A helical minibinder against copper resistance protein C

The starting design is an 86-residue minibinder that lays two helices across a patch of β-strands and loops on copper resistance protein C from Idiomarinaceae. All structures and effects described here are computed predictions, plausible but not verified by measurement.

Target sequence: MFNKTIWAITLWFALALTNIAFAHSAVVFSSPANNSQLSEAPDAIHLEFNEDVRLLALELSGMEQGDVVIDFQRDRQAKDVFHINLPDLADDIYTITWTLIGADGHRVSGDIVFTLSSAG

Starting binder sequence: DGREYEVENSDEYEEFEQALERFRRNFRRIRELKRLLRRAFGDGDSEEAEAILRQLEEEERKFKEIKNALKRILRRMKREERREHQ

Predicted starting complex, target first:
């Protein structure tokens, strides 16, 4: 009977683990990627989340420049993909920061860092 | 196009990534301290505000050190790229 008991315990662990995977909203893809080093300036920020979220704030900051003005407009519609155009960027180390409300109503913040270092 | 380059020297990239993680932690701490400072001012808690300002001074000192380290690493990496393309 040990096989039946092992399968039952495995099923419960699998169910518990899948629930953990949906505990918080998370970035599943970003362009620029976190910790990336770019030789050409990106023209946009692209973010994908693991669920529909309401993106409340998106900010760009340069290590040398400080805050960079970007054209982000809050959208009341929850969605899982965001695309925000960027101005021309000078070489710097940039931090993208966001604040969102996930599907469960919780407020979540995140950040990524990328480096722009042109060859010229 | 700004694509990420996957085939890089792992030791130098590890040093750079570790410095970036220090930068990210410092950035987050400064943001949080500024948020707490705004709350302390709003509450009229001058003693709390003073304590937060001291912590901000320490974190800004760390920021300067981290920035200098990152600039040195980037300068070294850029020099090595020029030699490889010569």
């Amino acid at each position: 009977m040990f096989n039946k008991t092992i399968w039952a315990i495995t099923l419960w662990f699998a169910l518990a683990l899948t629930n953990i995977a949906f505990a918080h909203s998370a970035v599943v893809f970003s362009s620029p990627a976190n910790n990336s080093q770019l030789s050409e300036a990106p023209d946009a920020i692209h973010l994908e989340f693991n669920e529909d979220v309401r993106l409340l704030a998106l900010e760009l900051s340069g290590m040398e420049q400080g805050d960079v003005v970007i054209d982000f407009q809050r959208d009341r519609q929850a969605k899982d993909v965001f695309h925000i155009n960027l101005p021309d960027l000078a070489d710097d180390i940039y931090t993208i920061t966001w604040t969102l409300i996930g599907a469960d109503g919780h407020r979540v913040s995140g950040d990524i860092v990328f480096t722009l270092s042109s060859a010229g | 196009d700004g694509r990420e380059y996957e085939v890089e020297n792992s030791d130098e990239y590890e040093e750079f990534e570790q410095a970036l993680e220090r930068f990210r932690r410092n950035f987050r701490r400064i943001r949080e301290l500024k948020r707490l400072l705004r709350r302390a001012f709003g509450d009229g808690d001058s003693e709390e505000a003073e304590a937060i300002l001291r912590q901000l001074e320490e974190e800004e000192r760390k920021f300067k050190e981290i920035k200098n380290a990152l600039k040195r690493i980037l300068r070294r990496m850029k020099r090595e790229e020029r030699r490889e393309h010569q």

On binder helix 1, Phe16 rests on target Thr115, Leu20 on target Asn35 and Ile93, Phe23 on target Met63, Ile93 and Val113, Phe27 on target Ser61 and Thr95, and Arg31 on target Thr97. Binder Arg24 and Arg28 form salt bridges with target Asp111. On helix 2, binder Phe63 meets target Met63, Leu70 and Leu74 cover target Ile93, and Lys67 and Lys71 pair with target Glu64. Each step changes the binder and is compared with the best design so far, called the reference.

In step 1, introducing Lys67→Arg/Leu70→Phe produces a large predicted loss in binding. Lys67 had lain against target Met63 and paired with target Glu64, while Leu70 covered target Ile93. The variant cannot be placed reliably on the target. Since arginine keeps the charge, the bulkier phenylalanine is the likelier cause, though this step does not separate them. Both changes are dropped.

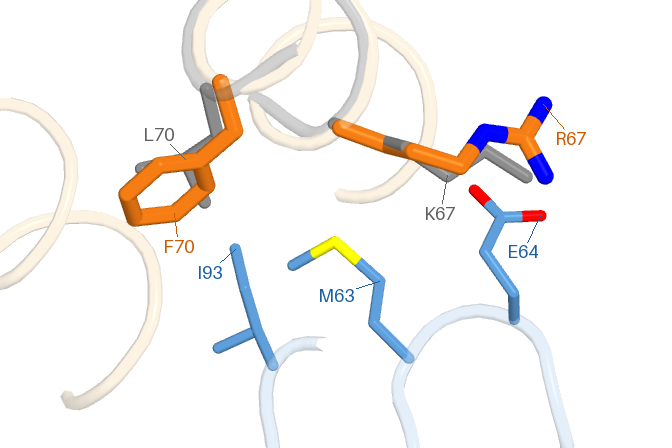
Lys67→Arg/Leu70→Phe beside target Met63, Glu64 and Ile93, with old side chains in gray, new ones in orange and target residues in blue. Only one of the repeated predictions is pictured each time, with dashes for its possible hydrogen bonds; the discussion ignores those that don't recur across predictions.

In the Glu47→Arg/Glu81→Arg variant of step 2, predicted recognition of the target is better. Neither glutamate had a lasting contact. Arg47 also has none, Arg81 only grazes target Gln37, and binder Phe16 now leans on that glutamine. These contacts explain little, but the added positive charge may suit a site bordered by target Glu40, Asp43 and Asp91. The variant becomes the reference.

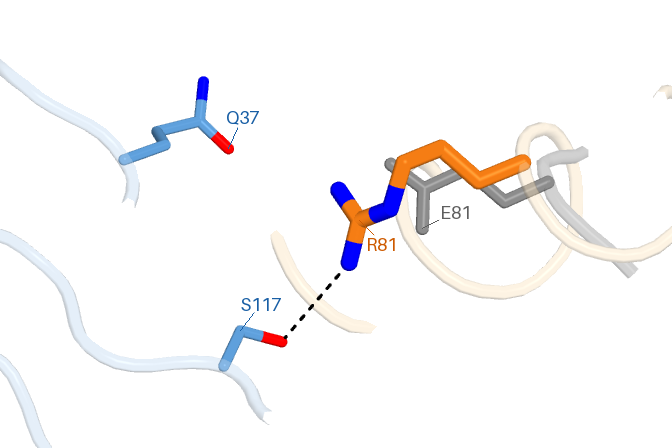
Glu81→Arg with target Gln37 and Ser117.

Step 3, Phe23→Tyr/Lys71→Arg, can be regarded as a predicted upgrade to binding. Tyr23 keeps the contact with target Met63 but gives up target Ile93 and Val113, and Arg71 preserves the salt bridge to target Glu64. Nearby, binder Leu20 gains target Val113, and binder Leu70 takes over from Phe63 on target Met63. The hydrophobic center may fit better this way, although neither change can be credited alone. Both are carried forward.

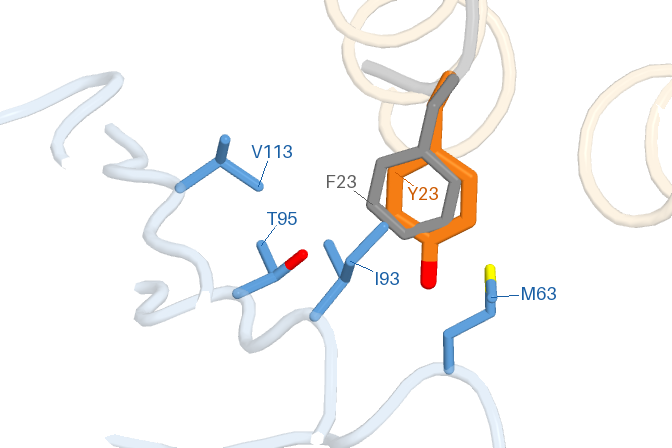
Phe23→Tyr with target Met63, Ile93, Thr95 and Val113.

At step 4, the Arg31→Glu variant is modelled as a worse binder than the reference. Arg31 had rested on target Thr97, whereas the shorter glutamate finds no stable partner, and the binder shifts. A negative charge is probably also unwelcome on strands that carry target Glu59 and Asp111. Arg31 stays.

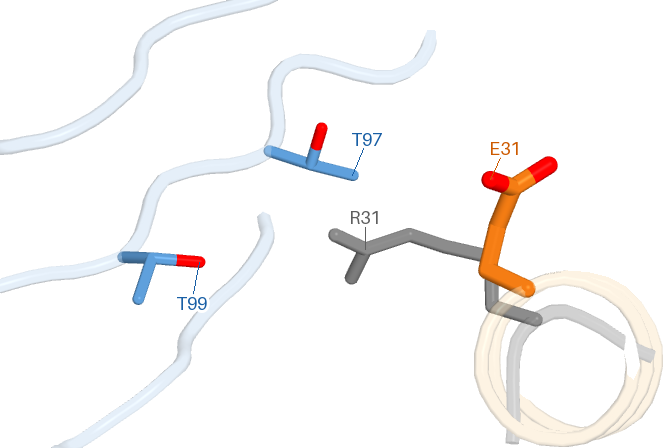
Arg31→Glu with target Thr97 and Thr99.

In step 5, Tyr23→Ile/Phe27→Asn greatly weakens predicted binding. The two rings had covered target Met63, Ser61 and Thr95, and without them no dependable binding arrangement emerges. Broad aromatic side chains plausibly cover these strands better than a branched isoleucine and a small, polar asparagine, but each change's share is unknown. The reference stands.

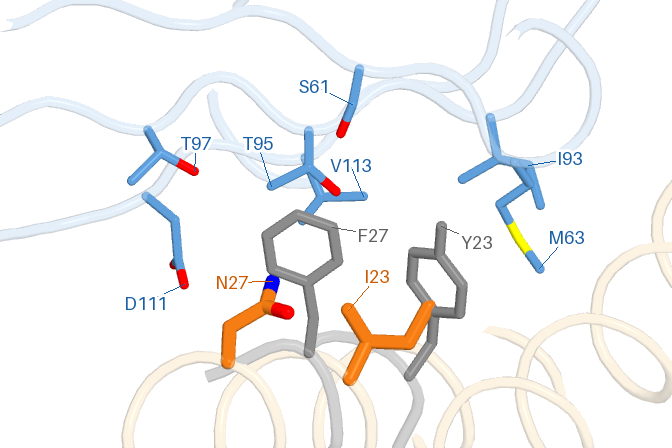
Tyr23→Ile/Phe27→Asn with target residues including Ser61, Met63, Ile93 and Thr95.

Introduced alone in step 6, Leu70→Phe causes a large computed loss in binding. Leu70 had fitted against target Met63 and Ile93, and the variant has no well-defined position on the target. The space probably accommodates leucine but not a larger, rigid ring, which could also account for step 1. Leucine is retained.

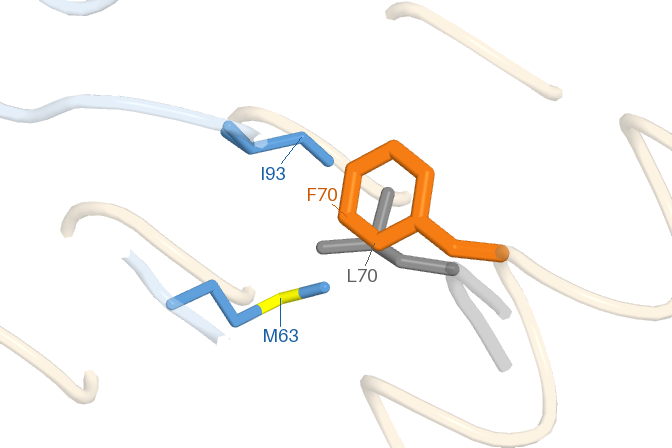
Leu70→Phe with target Met63 and Ile93.

In the Tyr23→Leu/Arg31→Thr variant of step 7, predicted recognition is far poorer. The original side chains touched target Met63 and Thr97 respectively, and the new complex is too uncertain for contacts to be assigned. With steps 4 and 5, this suggests a preference for a ring at binder position 23 and a long basic side chain at 31, though either loss might dominate here. Neither change is kept.

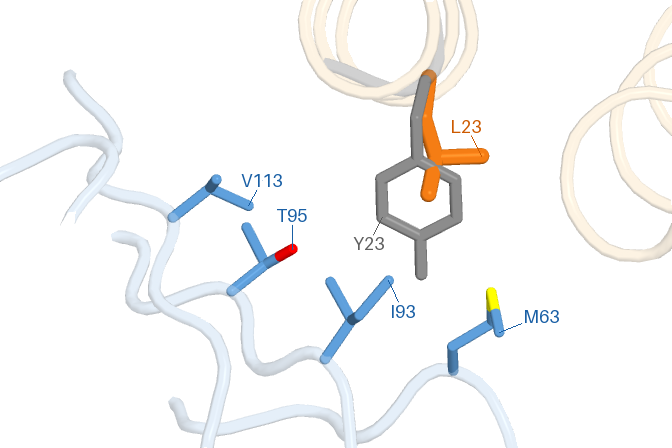
Tyr23→Leu, with the variant laid onto the earlier design's pose, beside target Met63, Ile93, Thr95 and Val113.

Step 8, Leu20→Ile/Leu74→Ala, amounts to a downgrade in modelled binding. Ile20 reaches target Ile93 and Val113 just as leucine did, but Ala74 loses hold of target Ile93 and the binder moves. Shortening residue 74 is the more evident explanation, although the different branching at 20 may contribute. Both leucines remain.

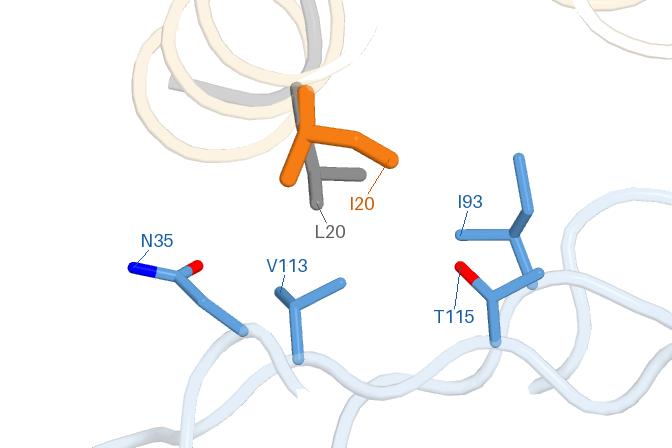
Leu20→Ile with target Asn35, Ile93, Val113 and Thr115.

At step 9, the Arg24→Gln/Phe27→Val variant is predicted to be a far worse binder than the reference. Arg24 had formed a salt bridge with target Asp111 and a hydrogen bond to its backbone. Gln24 loses the charge pairing, but hydrogen-bonds to target Asn34 and Asp111 and still lies on target Val113. Val27 scarcely reaches target Thr95, where phenylalanine had covered both it and target Ser61. The lost ring may well matter most, though it is not tested alone. The pair is discarded.

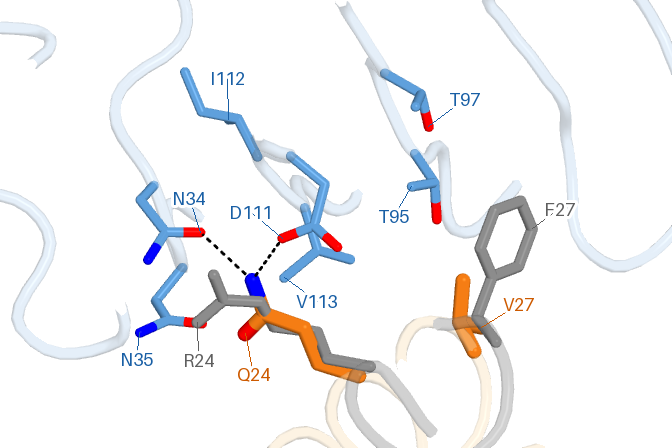
Arg24→Gln/Phe27→Val with target residues including Asn34, Thr95, Asp111 and Val113.

In step 10, Phe16→Gln/Arg81→Lys leaves predicted binding about unchanged. Gln16 trades packing against target Gln37 and Thr115 for a hydrogen bond to that Gln37, while Lys81, like the arginine, just brushes target Ala119. This polar edge appears to accept either kind of contact, and the charge at 81 is conserved. The reference is kept.

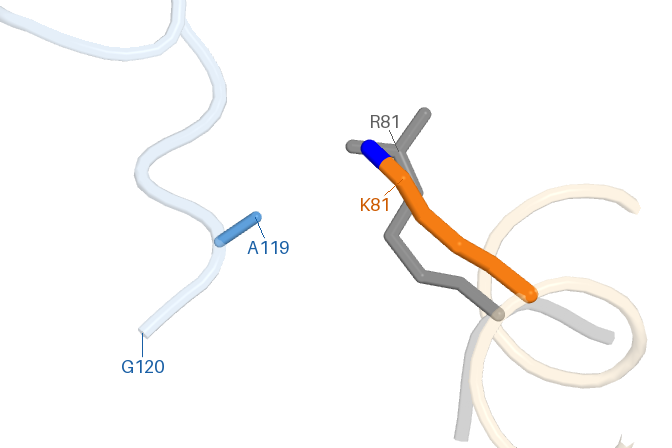
Arg81→Lys with target Ala119 and Gly120.

Introduced into the reference in step 11, Arg24→Met produces a predicted gain in binding. The salt bridge and backbone hydrogen bond to target Asp111 disappear. Methionine instead packs against that aspartate, keeps target Val113 and adds target Thr95. A flexible nonpolar chain may suit this spot because it covers the strands without the cost of stripping water from a charge. Met24 joins the reference.

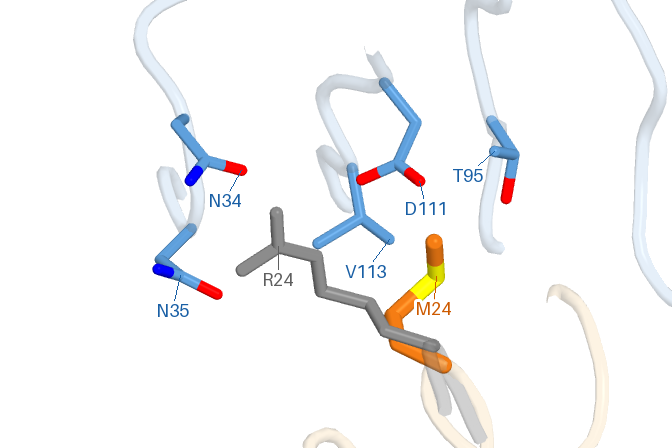
Arg24→Met with target Asn34, Asn35, Thr95, Asp111 and Val113.

In the Tyr13→Gln/Glu17→Asn variant of step 12, computed recognition is better. Tyr13 had only skimmed target Gln37, whereas Gln13 hydrogen-bonds to it, and Asn17 lightly touches it where Glu17 had no regular contact. The binder shifts, and its loop residue Arg3 gains backbone hydrogen bonds with target Ser39 and a contact with target Glu40. Pairing two amides and removing a negative charge could each help. Both changes are adopted.

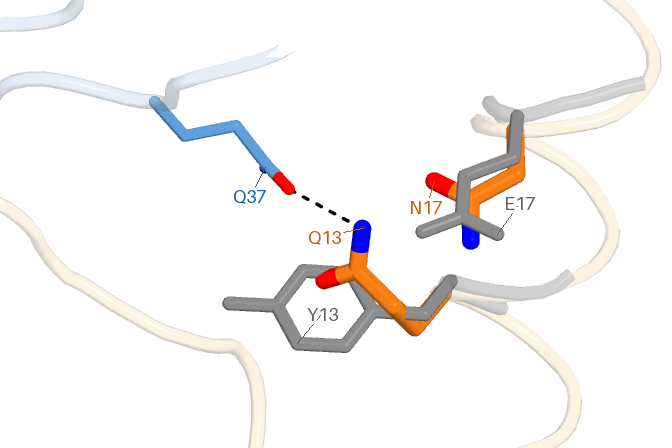
Tyr13→Gln/Glu17→Asn with target Gln37.

Step 13, Arg35→Asp/Gly42→Glu, can be read as roughly neutral for predicted binding. Neither position engages the target before or after. Binder Arg3 loses its contacts with target Ser39 and Glu40 at no evident cost, which suggests that they are not the main source of the preceding gain. Added negative charge also seems tolerable away from the interface. The changes are not carried forward.

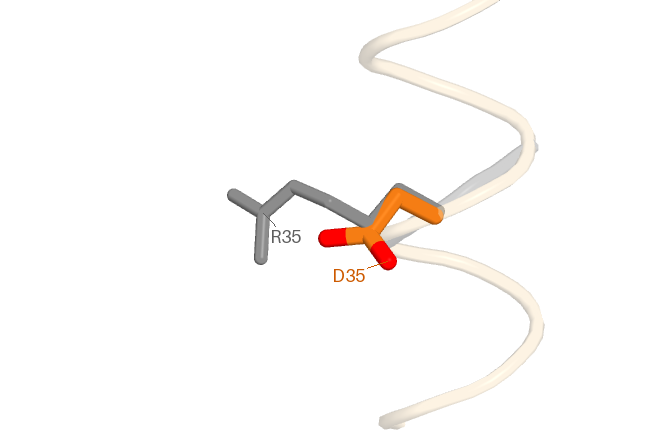
Arg35→Asp, with no target residue close enough to be drawn.

At step 14, the Asn17→Ser variant is expected to bind about as well as the reference. Serine loses the faint contact with target Gln37, and binder Arg3 leaves target Glu40. Asparagine itself therefore seems unnecessary at 17, though the reference retains it.

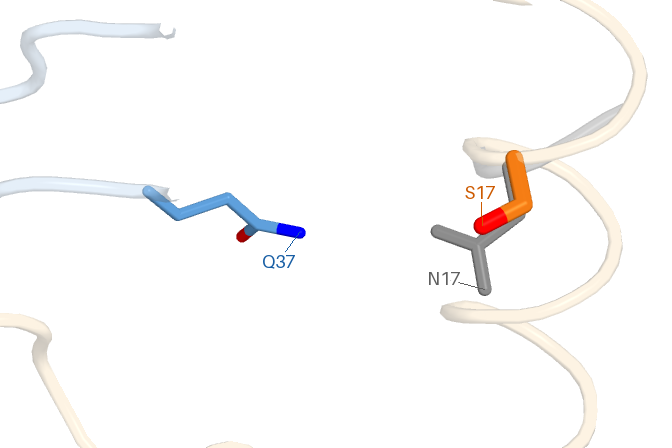
Asn17→Ser with target Gln37.

In step 15, Tyr5→Gln leaves modelled binding essentially unchanged. Tyr5 had paired its backbone with that of target Gln37 and lain against target Gln37, Leu38, Ser39 and Ser117. Gln5 holds none of these, and the contacts of binder Arg3 vanish too. The contacts do not explain so mild a result, unless this loop is only loosely attached. Tyr5 stays.

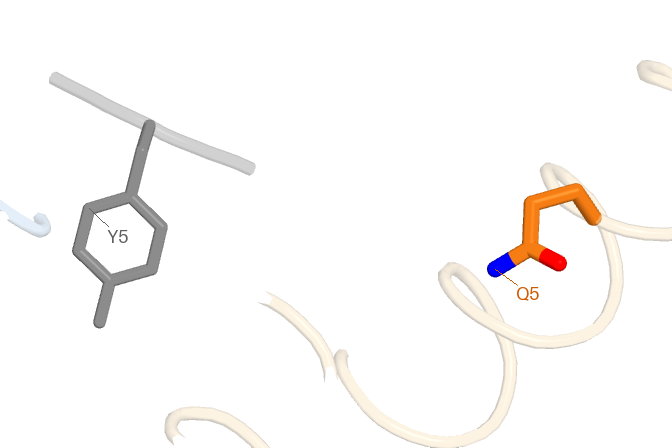
Tyr5→Gln, with the old binder laid onto the new pose and no target residue near enough to be drawn.

Introducing Glu4→Asp/Lys67→Glu in step 16 produces a predicted loss in binding. Asp4 loses the contact that Glu4 made with target Ser36, binder Arg3 detaches, and binder Phe16 gains target Ile93. Glu67 still lies on target Met63, as lysine did, but brings a negative charge near target Glu64. Because loop contacts appeared dispensable in steps 13 and 15, repulsion at 67 is the likelier cause. Both changes are dropped.

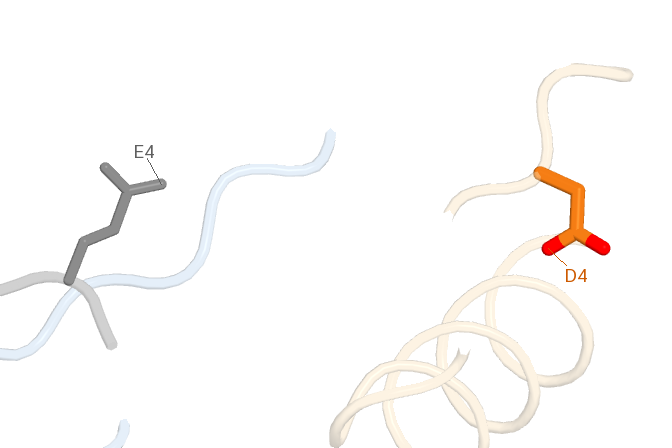
Glu4→Asp, with the old binder laid onto the new pose and no target residue near enough to be drawn.

In the Asp1→Ser/Arg38→Thr variant of step 17, predicted recognition is about the same. Asp1 had only brushed the target loop from Glu40 to Asp43, Ser1 makes no lasting contact, and binder residue 38 has none in either form. Binder Arg3 again lets go without apparent penalty. The reference stands.

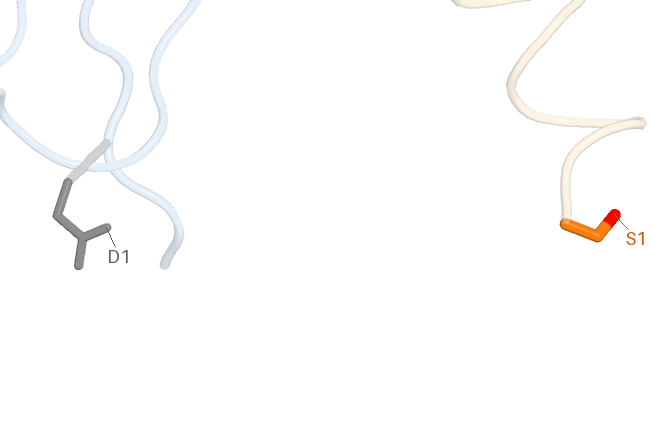
Asp1→Ser, with the old binder laid onto the new pose and no target residue near enough to be drawn.

Step 18, Ile52→Ala, counts as a roughly neutral change for computed binding. Neither side chain at this helix 2 position has a persistent contact with the target, which probably explains why it can be shortened. The change is not adopted.

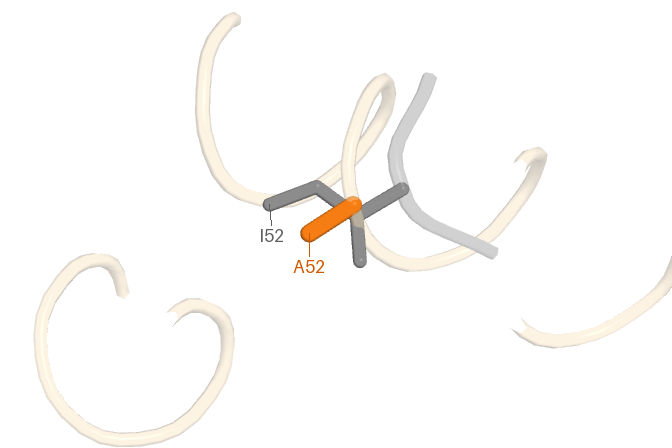
Ile52→Ala, with no target residue close enough to be drawn.

At step 19, the Met24→Tyr/Arg81→Thr variant is modelled as a far worse binder than the reference. Tyr24 keeps target Asp111 and Val113 and hydrogen-bonds to the aspartate's backbone, but loses target Thr95. Thr81 loses the hydrogen bonds that Arg81 makes in this reference to target Ser117 and its backbone. The binder shifts, its Tyr23 meets target Ile93, and its Arg3 detaches. A rigid ring may fit poorly at 24, and threonine lacks arginine's reach and charge, but the two effects cannot be separated. Neither change is kept.

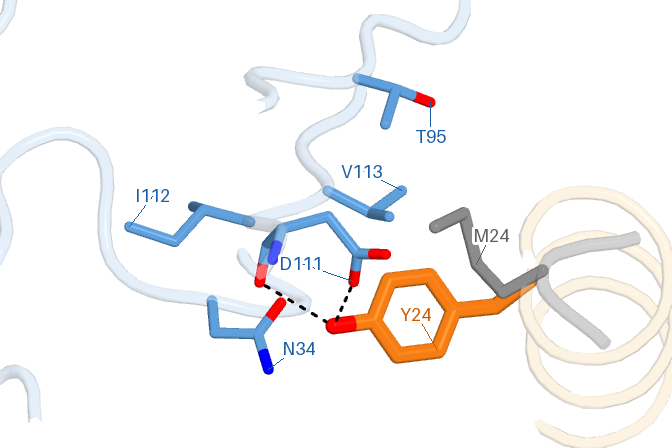
Met24→Tyr with target Asn34, Thr95, Asp111, Ile112 and Val113.

The best design overall is that of step 12, which carries Tyr13→Gln/Glu17→Asn/Phe23→Tyr/Arg24→Met/Glu47→Arg/Lys71→Arg/Glu81→Arg. It is predicted to bind far better than the starting design, and its interface is modelled with confidence.

Final binder sequence: DGREYEVENSDEQEEFNQALERYMRNFRRIRELKRLLRRAFGDGDSREAEAILRQLEEEERKFKEIKNALRRILRRMKRERRREHQ

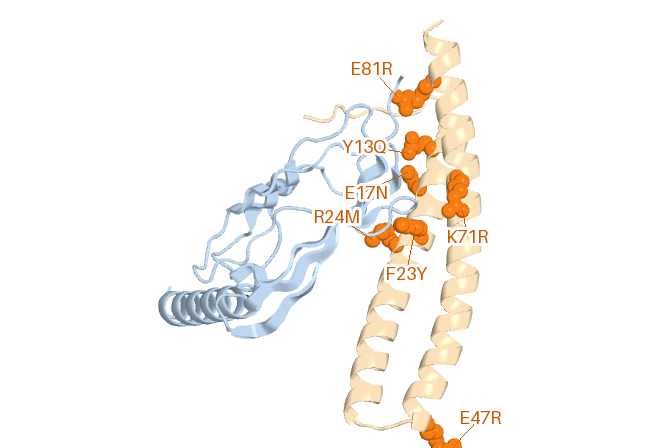
The whole final complex, with the target in pale blue, the binder in pale orange and the side chains that differ from the start as orange spheres.

The predictions favor a binder that closely covers the surface formed by target Met63, Ile93, Thr95 and Val113. Leucines at binder positions 20, 70 and 74 surround target Ile93, aromatic rings at 23 and 27 cover target Met63 and the target threonines 95 and 97, and a flexible methionine at 24 is preferred to arginine despite the lost salt bridge. The evidence is most direct at 24 and 70, which were changed singly, and the other preferences in this center rest on paired changes.

Around the center, the predictions favor long basic side chains facing the target's acids. Binder Arg28 pairs with target Asp111, Arg31 with target Glu59, Arg71 with target Glu64 and Lys78 with target Asp91. At the polar edge, binder Gln13 and Arg81 hydrogen-bond to target Gln37 and Ser117 respectively, while the binder's N-terminal loop seems to add little despite its contacts. The changes to avoid are phenylalanine at binder position 70 and glutamate at 31 and, less certainly, an acid at 67, loss of the rings at 23 and 27, a shortened side chain at 74, and tyrosine at 24 together with threonine at 81.